The target is a YlxR domain-containing protein from Agrococcus.

Target sequence: MPIRMCLGCRMRCEQDALVRLVAANGAVVVDEGRRLPGRGAWVHSDAACVQRATRSLGHALRSRGLDATPIEAWAARLAGDGHDRKTETTMDN

Starting minibinder sequence: SDEEVIEGVSSAARLMDYSPREIRRIRRVLRLLSPRELRRFRRALERMEYDHMLDELYKFADRHVQ

The two are predicted to dock like this:
């Protein structure tokens, strides 16, 4: 199992714990199937790591002027789901 | 030591998903650098700024090593 560094928090993680980002058509996109060509960058699927990673995407993907809006929107949606606190507090009647 | 820096950079490149071929090019460049130049990369390794460090080294390799 390959170990990668999360581009956001810079921690070493198993590749399965991270998502792959690639440059496509001038934008950074999530490569969920790991099938898109080119260099990948690896990041935790959360808003904080994606936000930190955006300043490094040009260097990590060796491409300039990339639009990170799609991945920022994607990661913010995931953080919103996690915001609900996974504690199973059901309201008693 | 110089070899510690070269190995540290190689490990960082693997963490950043560089291929074995890309790593060989980077190592070739590193072996041409003076000890003073290599100390610069030791500091980059300590700060974990691998993306900028590797991008710079690889661009240098493209200009000077085929």

All structures and binding outcomes here are computed predictions for the binder–target complex, not measurements.

## Candidate 1: D17M

D17M is predicted to bind far worse than the starting design, which remains the current lead. The binder's Asp17, in the loop after helix 1, forms a salt bridge with target Arg4 and a hydrogen bond with target Trp42, and rests against both. Methionine lacks the carboxylate for these polar interactions, which probably explains why no reliable complex emerges.

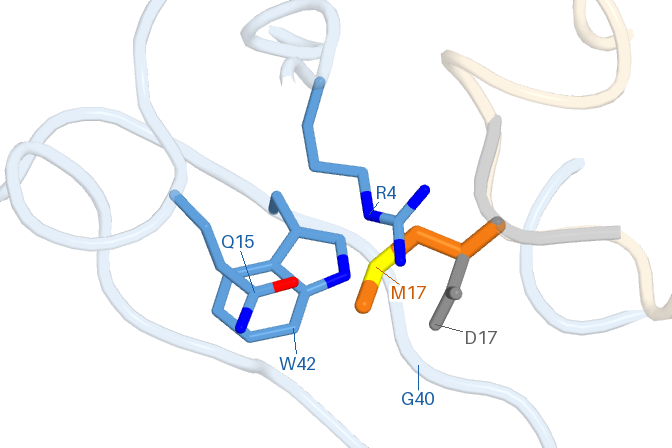
D17M is overlaid on the lead's pose, with the old side chain gray, the new one orange, and target Arg4, Gln15, Gly40 and Trp42 blue. In every panel, a dashed line is a polar contact in that particular model; the text goes by what most predictions agree on, which may be fewer bonds.

## Candidate 2: D51N

With D51N, predicted affinity decreases sharply, and the mutation is dropped. Asp51, in binder helix 4, lies against target Leu7, Ser56 and Ala60, hydrogen bonding to Ser56 and pairing with the charge of Arg10. The asparagine variant has no dependable binding mode. A possible reason is that the amide is still costly to bury but offers no salt bridge in return.

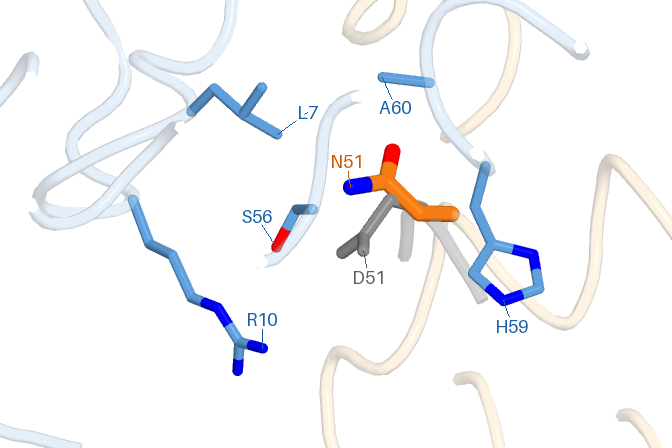
D51N is shown with target Leu7, Arg10, Ser56, His59 and Ala60.

## Candidate 3: E49D and H52R

Together, E49D and H52R underperform badly in silico, so the lead is unchanged. The binder's loop residue Glu49 only grazes target Arg10, while His52 in helix 4 leans on target His59 and hydrogen bonds to it. One mutation shortens an acid, and the other replaces a ring with a long cationic chain. The binder can no longer be placed with confidence, but this pair alone cannot show which change is responsible.

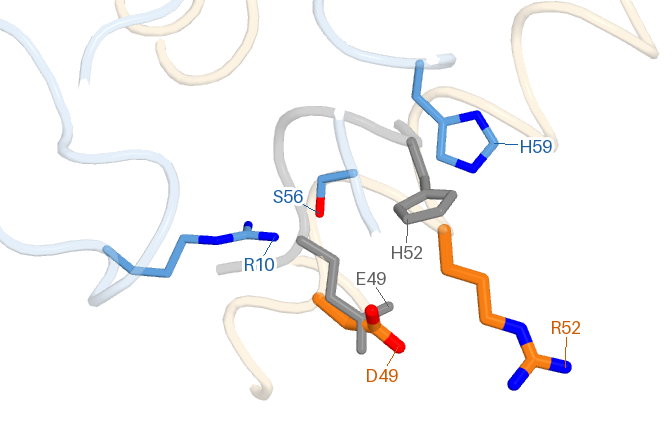
H52R and E49D appear with target Arg10, Ser56 and His59.

## Candidate 4: D51Y

The D51Y candidate is expected to be a much weaker binder and is set aside. Tyrosine puts a large aromatic ring where the binder's compact Asp51 fits among target Leu7, Ser56 and Ala60, and it cannot form the salt bridge to Arg10. Crowding is plausible, although the modeled complex is too uncertain to show it.

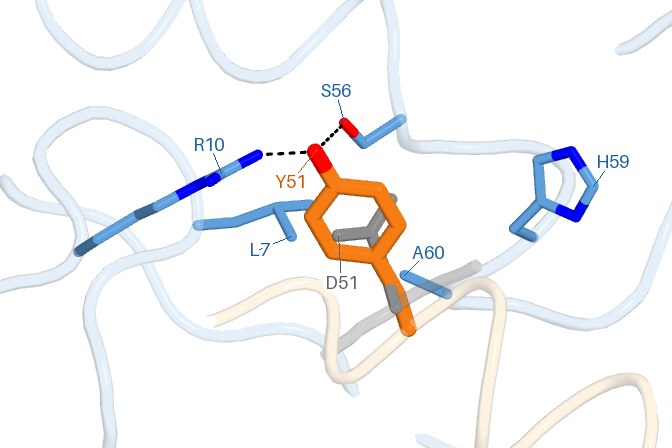
D51Y is drawn among target Leu7, Arg10, Ser56, His59 and Ala60.

## Candidate 5: M16Q

M16Q is predicted to impair binding severely, and methionine stays. Met16, at the end of binder helix 1, nestles against target Met5. Glutamine has a similar reach but ends in a polar amide, and the variant finds no convincing placement. This suggests that the position needs hydrophobic character as well as length.

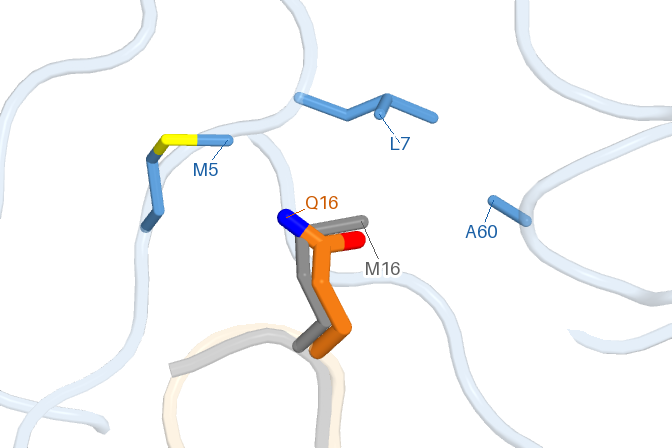
M16Q is superimposed on the lead's pose near target Met5, Leu7 and Ala60.

## Candidate 6: Y18L

Y18L underperforms the current lead by a wide margin in silico and is not kept. The binder's loop residue Tyr18 lies against target Arg39. An aromatic ring gives arginine a broad, electron-rich face that branched leucine lacks, which may be why the bound arrangement becomes uncertain.

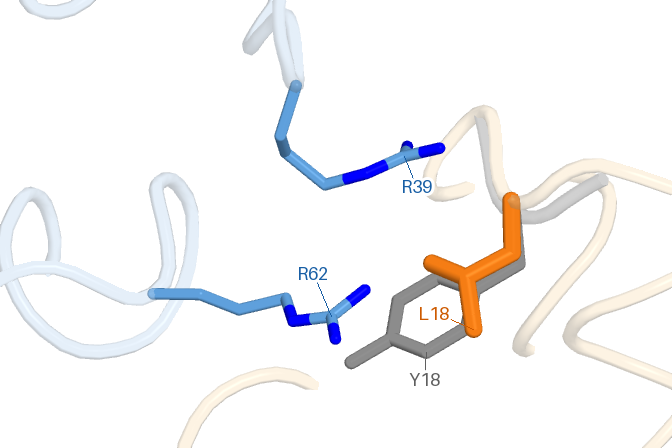
Y18L is shown beside target Arg39 and Arg62.

## Candidate 7: D17L

Predicted affinity decreases steeply with D17L, so aspartate is retained. Like methionine, leucine at binder position 17 can neither pair with target Arg4 nor accept a hydrogen bond from Trp42, and again no reliable complex results. Hydrophobic bulk, whether flexible or branched, appears to be a poor substitute for the carboxylate.

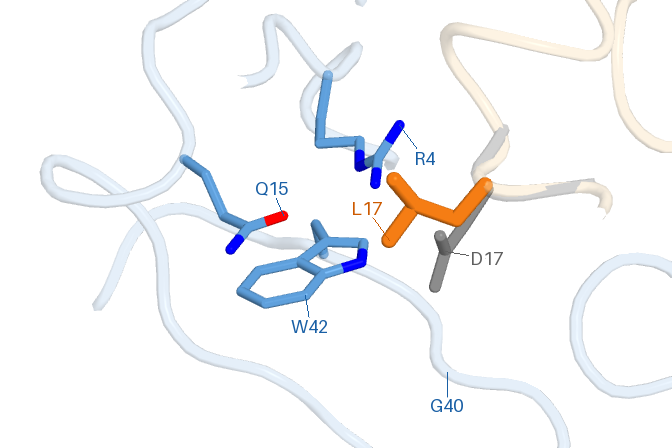
D17L is laid onto the lead's pose with target Arg4, Gln15, Gly40 and Trp42.

## Candidate 8: Y18F

Y18F is predicted to bind worse, and the lead keeps tyrosine. Phenylalanine preserves the binder ring that meets target Arg39 and removes only the hydroxyl, yet the binding mode becomes doubtful. The setback is smaller than with leucine, suggesting that ring and hydroxyl both contribute. The lead's contacts reveal no specific role for the hydroxyl.

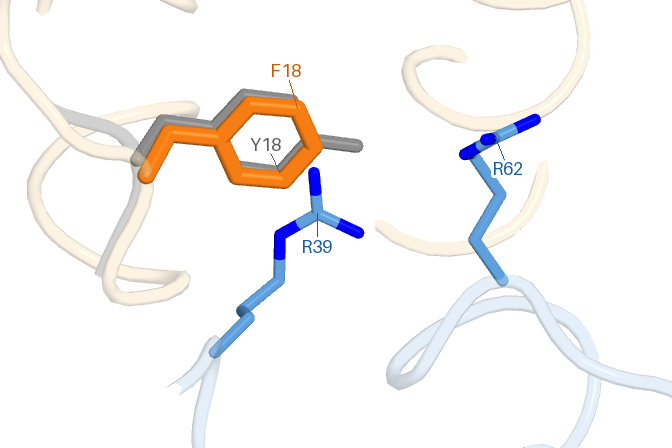
Y18F appears next to target Arg39 and Arg62.

## Candidate 9: D51N and D55E

Combining D51N with D55E is predicted to impair binding greatly, and neither is adopted. Asp55, a turn beyond Asp51 on binder helix 4, touches and hydrogen bonds to target His59. Glutamate keeps the charge but extends its reach. The pair gives no trustworthy complex, as with D51N alone, so D55E provides no rescue and its own effect is unknown.

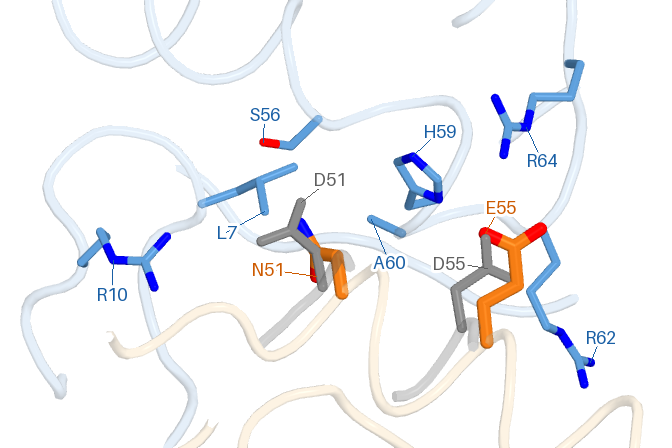
D51N and D55E are shown with target residues including Arg10, Ser56, His59 and Arg62.

## Candidate 10: H52R

On its own, H52R outperforms the starting design in silico and becomes the current lead. The binder's Arg52 gives up histidine's hydrogen bond to target His59 but still lies against that ring, and binder Asp55 gains contact with target Arg62. The benefit may come from this adjusted fit of helix 4. The result also implicates E49D in candidate 3's setback, at least alongside Arg52, though Glu49's faint contact does not explain why.

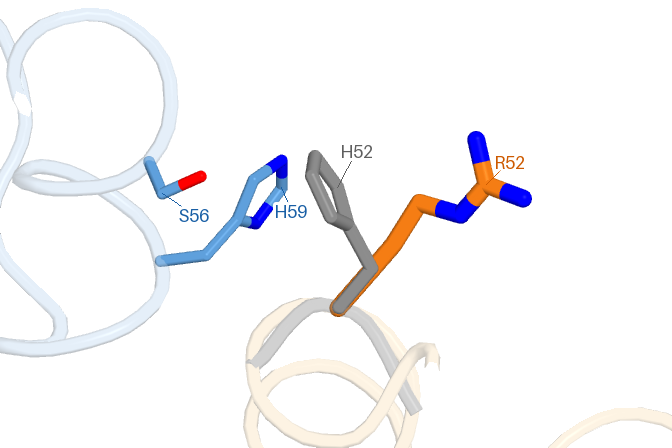
H52R is drawn with target Ser56 and His59.

## Candidate 11: L15W

Adding L15W is expected to give a far weaker binder, so leucine stays. Leu15, in binder helix 1, fits against target Ile3, Arg4 and Arg12, while its backbone hydrogen bonds to that of target Met5. With tryptophan, the binder has no well-defined placement. The large indole probably cannot fit while the two backbones stay close enough to pair.

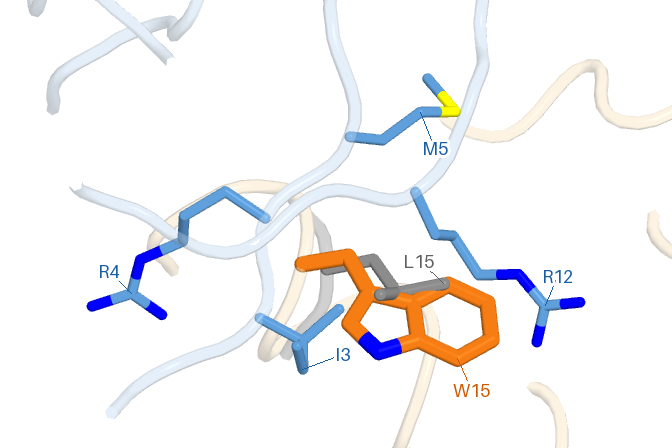
L15W is shown among target Ile3, Arg4, Met5 and Arg12.

## Candidate 12: I26F

I26F is predicted to improve binding and joins H52R in the current lead. Neither isoleucine nor phenylalanine at this site in binder helix 2 makes lasting contact with the target, and binder Glu22 loses its salt bridge to target Arg62. The contacts therefore do not explain the gain. Better packing within the binder is one possibility.

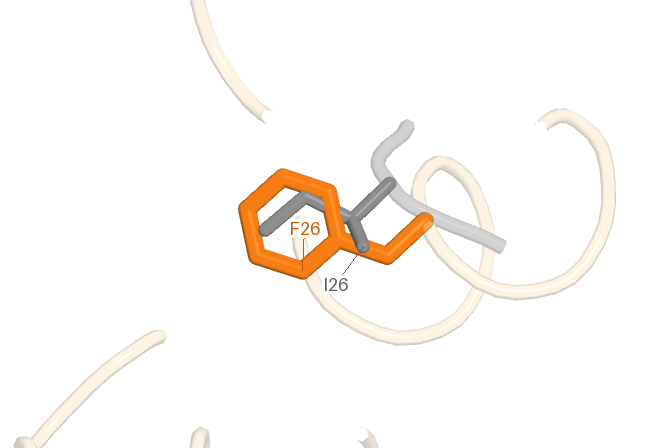
I26F is shown with no target residue near enough to draw.

## Candidate 13: R52D

R52D causes a large decrease in predicted affinity, and the lead keeps arginine. The binder's Arg52 rests on target His59, whereas the aspartate variant cannot be positioned reliably. Aspartate may be too short to cover that ring as histidine and arginine do. It also adds negative charge beside the binder's own Asp51 and Asp55.

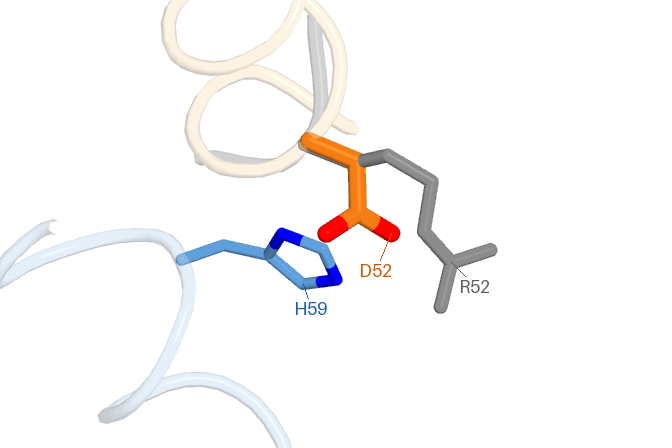
R52D is overlaid on the lead's pose beside target His59.

## Candidate 14: K59S

The K59S candidate is expected to be a stronger binder and takes over as the current lead. Lys59, in binder helix 4, has no persistent target contact in the preceding lead, whereas Ser59 hydrogen bonds to target Arg62. Binder Glu22 also picks up a salt bridge to target Arg39. Removing a positive charge may help too, since Lys59 sits near target Arg64 in the starting design.

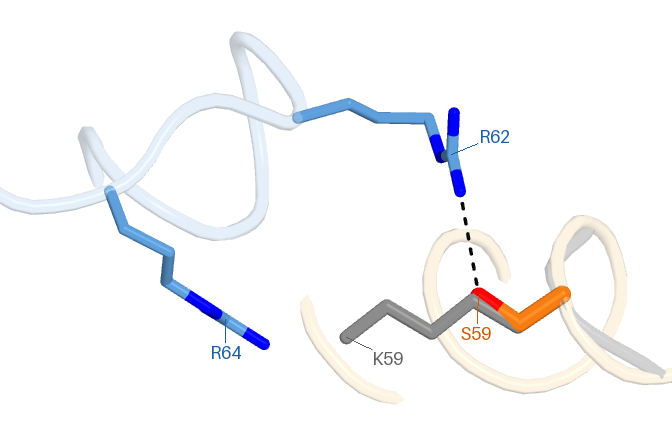
K59S appears with target Arg62 and Arg64.

## Candidate 15: Y58E

Y58E underperforms in silico and is not carried forward. Tyr58, in binder helix 4, lies against target Arg62. Glutamate keeps that contact and forms salt bridges with target Arg39 and Arg62. Binder Tyr18 also gains a hydrogen bond to Arg39, and binder Asp62 pairs with target Arg62.

However, the backbone hydrogen bond between binder Met16 and target Arg39 disappears, as does Tyr18's contact with target Arg62. Salt bridges must compete with water, and here they seem not to repay the loss of the aromatic ring and these neighboring interactions.

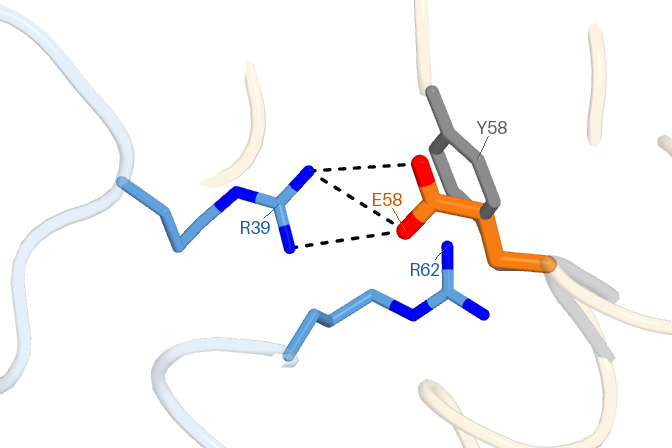
Y58E is drawn with target Arg39 and Arg62.

## Candidate 16: L15P and Y50E

With L15P and Y50E, the design is predicted to bind much worse, and both are discarded. Proline lacks an amide hydrogen and distorts helices, so it could disrupt the backbone pairing of binder Leu15 with target Met5. Y50E puts a charge where a ring from binder helix 4 meets the same hydrophobic Met5. Either could account for the absence of a credible complex, and their effects cannot be separated.

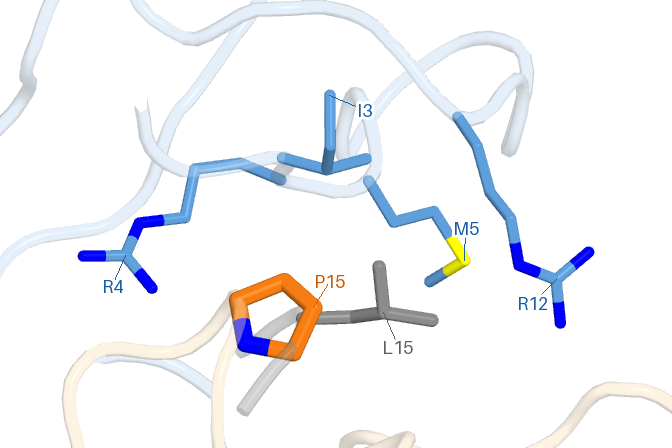
L15P is superimposed on the lead's pose with target Ile3, Arg4, Met5 and Arg12.

## Candidate 17: S11E and D51A

When S11E and D51A are made together, predicted affinity increases, and both enter the current lead. In binder helix 1, Ser11 has no regular target partner, and Glu11 only brushes target Arg12, though their charges are complementary.

In the preceding lead, binder Asp51 already lacks its salt bridge to target Arg10. Alanine gives up the hydrogen bond to target Ser56 but keeps the contacts with His59 and Ala60. Elsewhere, binder Arg47 gains a backbone hydrogen bond to target Arg10, and binder Glu22 loses its pairing with target Arg39. Alanine may be tolerated because it avoids both tyrosine's bulk and asparagine's polar amide, but neither mutation can be credited alone.

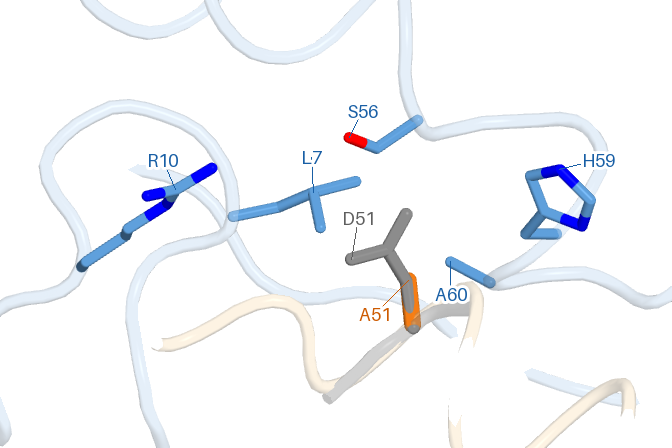
D51A is shown with target Leu7, Arg10, Ser56, His59 and Ala60.

## Candidate 18: M16H and R52Y

The pair M16H and R52Y strongly underperforms in silico, leaving the lead as it is. Binder His16 loses Met16's backbone hydrogen bond to target Arg39 and only skims target Met5, Leu7 and Gly40. Next door, binder Asp17 loses its own backbone bond to Arg39 and its packing against target Trp42.

Binder Tyr52 still meets target His59. Target Arg62 gains a hydrogen bond from binder Ser59 and a salt bridge, in place of packing, with binder Asp55. The losses cluster around position 16, which agrees with M16Q in suggesting that polar side chains fit poorly there, although R52Y may contribute.

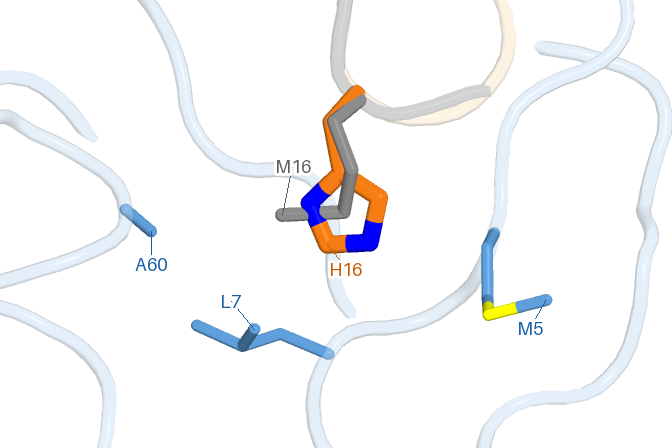
M16H appears with target Met5, Leu7 and Ala60.

## The final design and what the target favors

The best design overall is candidate 17, which carries S11E, I26F, D51A, H52R and K59S and is predicted to bind far better than the start.

Final sequence: SDEEVIEGVSEAARLMDYSPREIRRFRRVLRLLSPRELRRFRRALERMEYARMLDELYSFADRHVQ

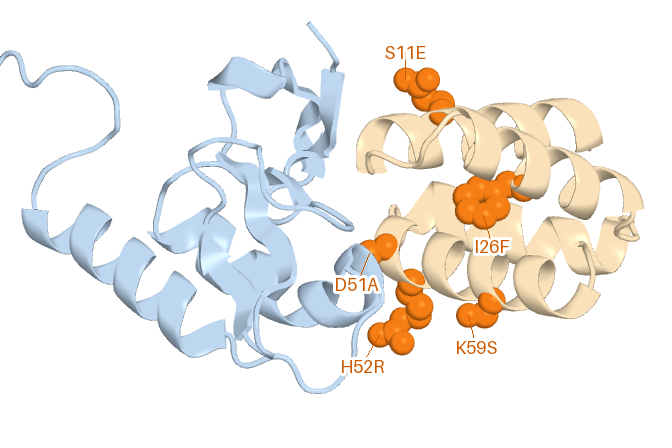
The whole final complex shows the target in pale blue and the binder in pale orange, with side chains that differ from the start as orange spheres.

The predictions favor preserving binder residues 14 to 18, which make backbone hydrogen bonds to target Arg4, Met5 and Arg39. This stretch does best with a medium-sized aliphatic Leu15, a hydrophobic Met16, the Asp17 carboxylate facing target Arg4 and Trp42, and Tyr18 with both ring and hydroxyl. They disfavor added bulk at 15, polar replacements at 16 and hydrophobic ones at 17. Proline at 15 is also suspect, though tested only in a pair.

The rest of the modeled interface centers on binder helix 4 and the residues just before it. Met48 and Tyr50 cover target Met5, a small Ala51 and a long Arg52 join Asp55 around target His59, and aromatic Tyr58 meets target Arg62. The predictions also prefer serine to lysine at binder position 59, although its hydrogen bond does not persist in the final complex, and phenylalanine at 26, outside the interface. They argue against asparagine or tyrosine at 51 and against shortening Glu49 alongside Arg52. Although the target surface is rich in arginine, acids at binder positions 52 and 58 lower predicted affinity, so close packing and intact backbone hydrogen bonds appear to matter more than extra salt bridges.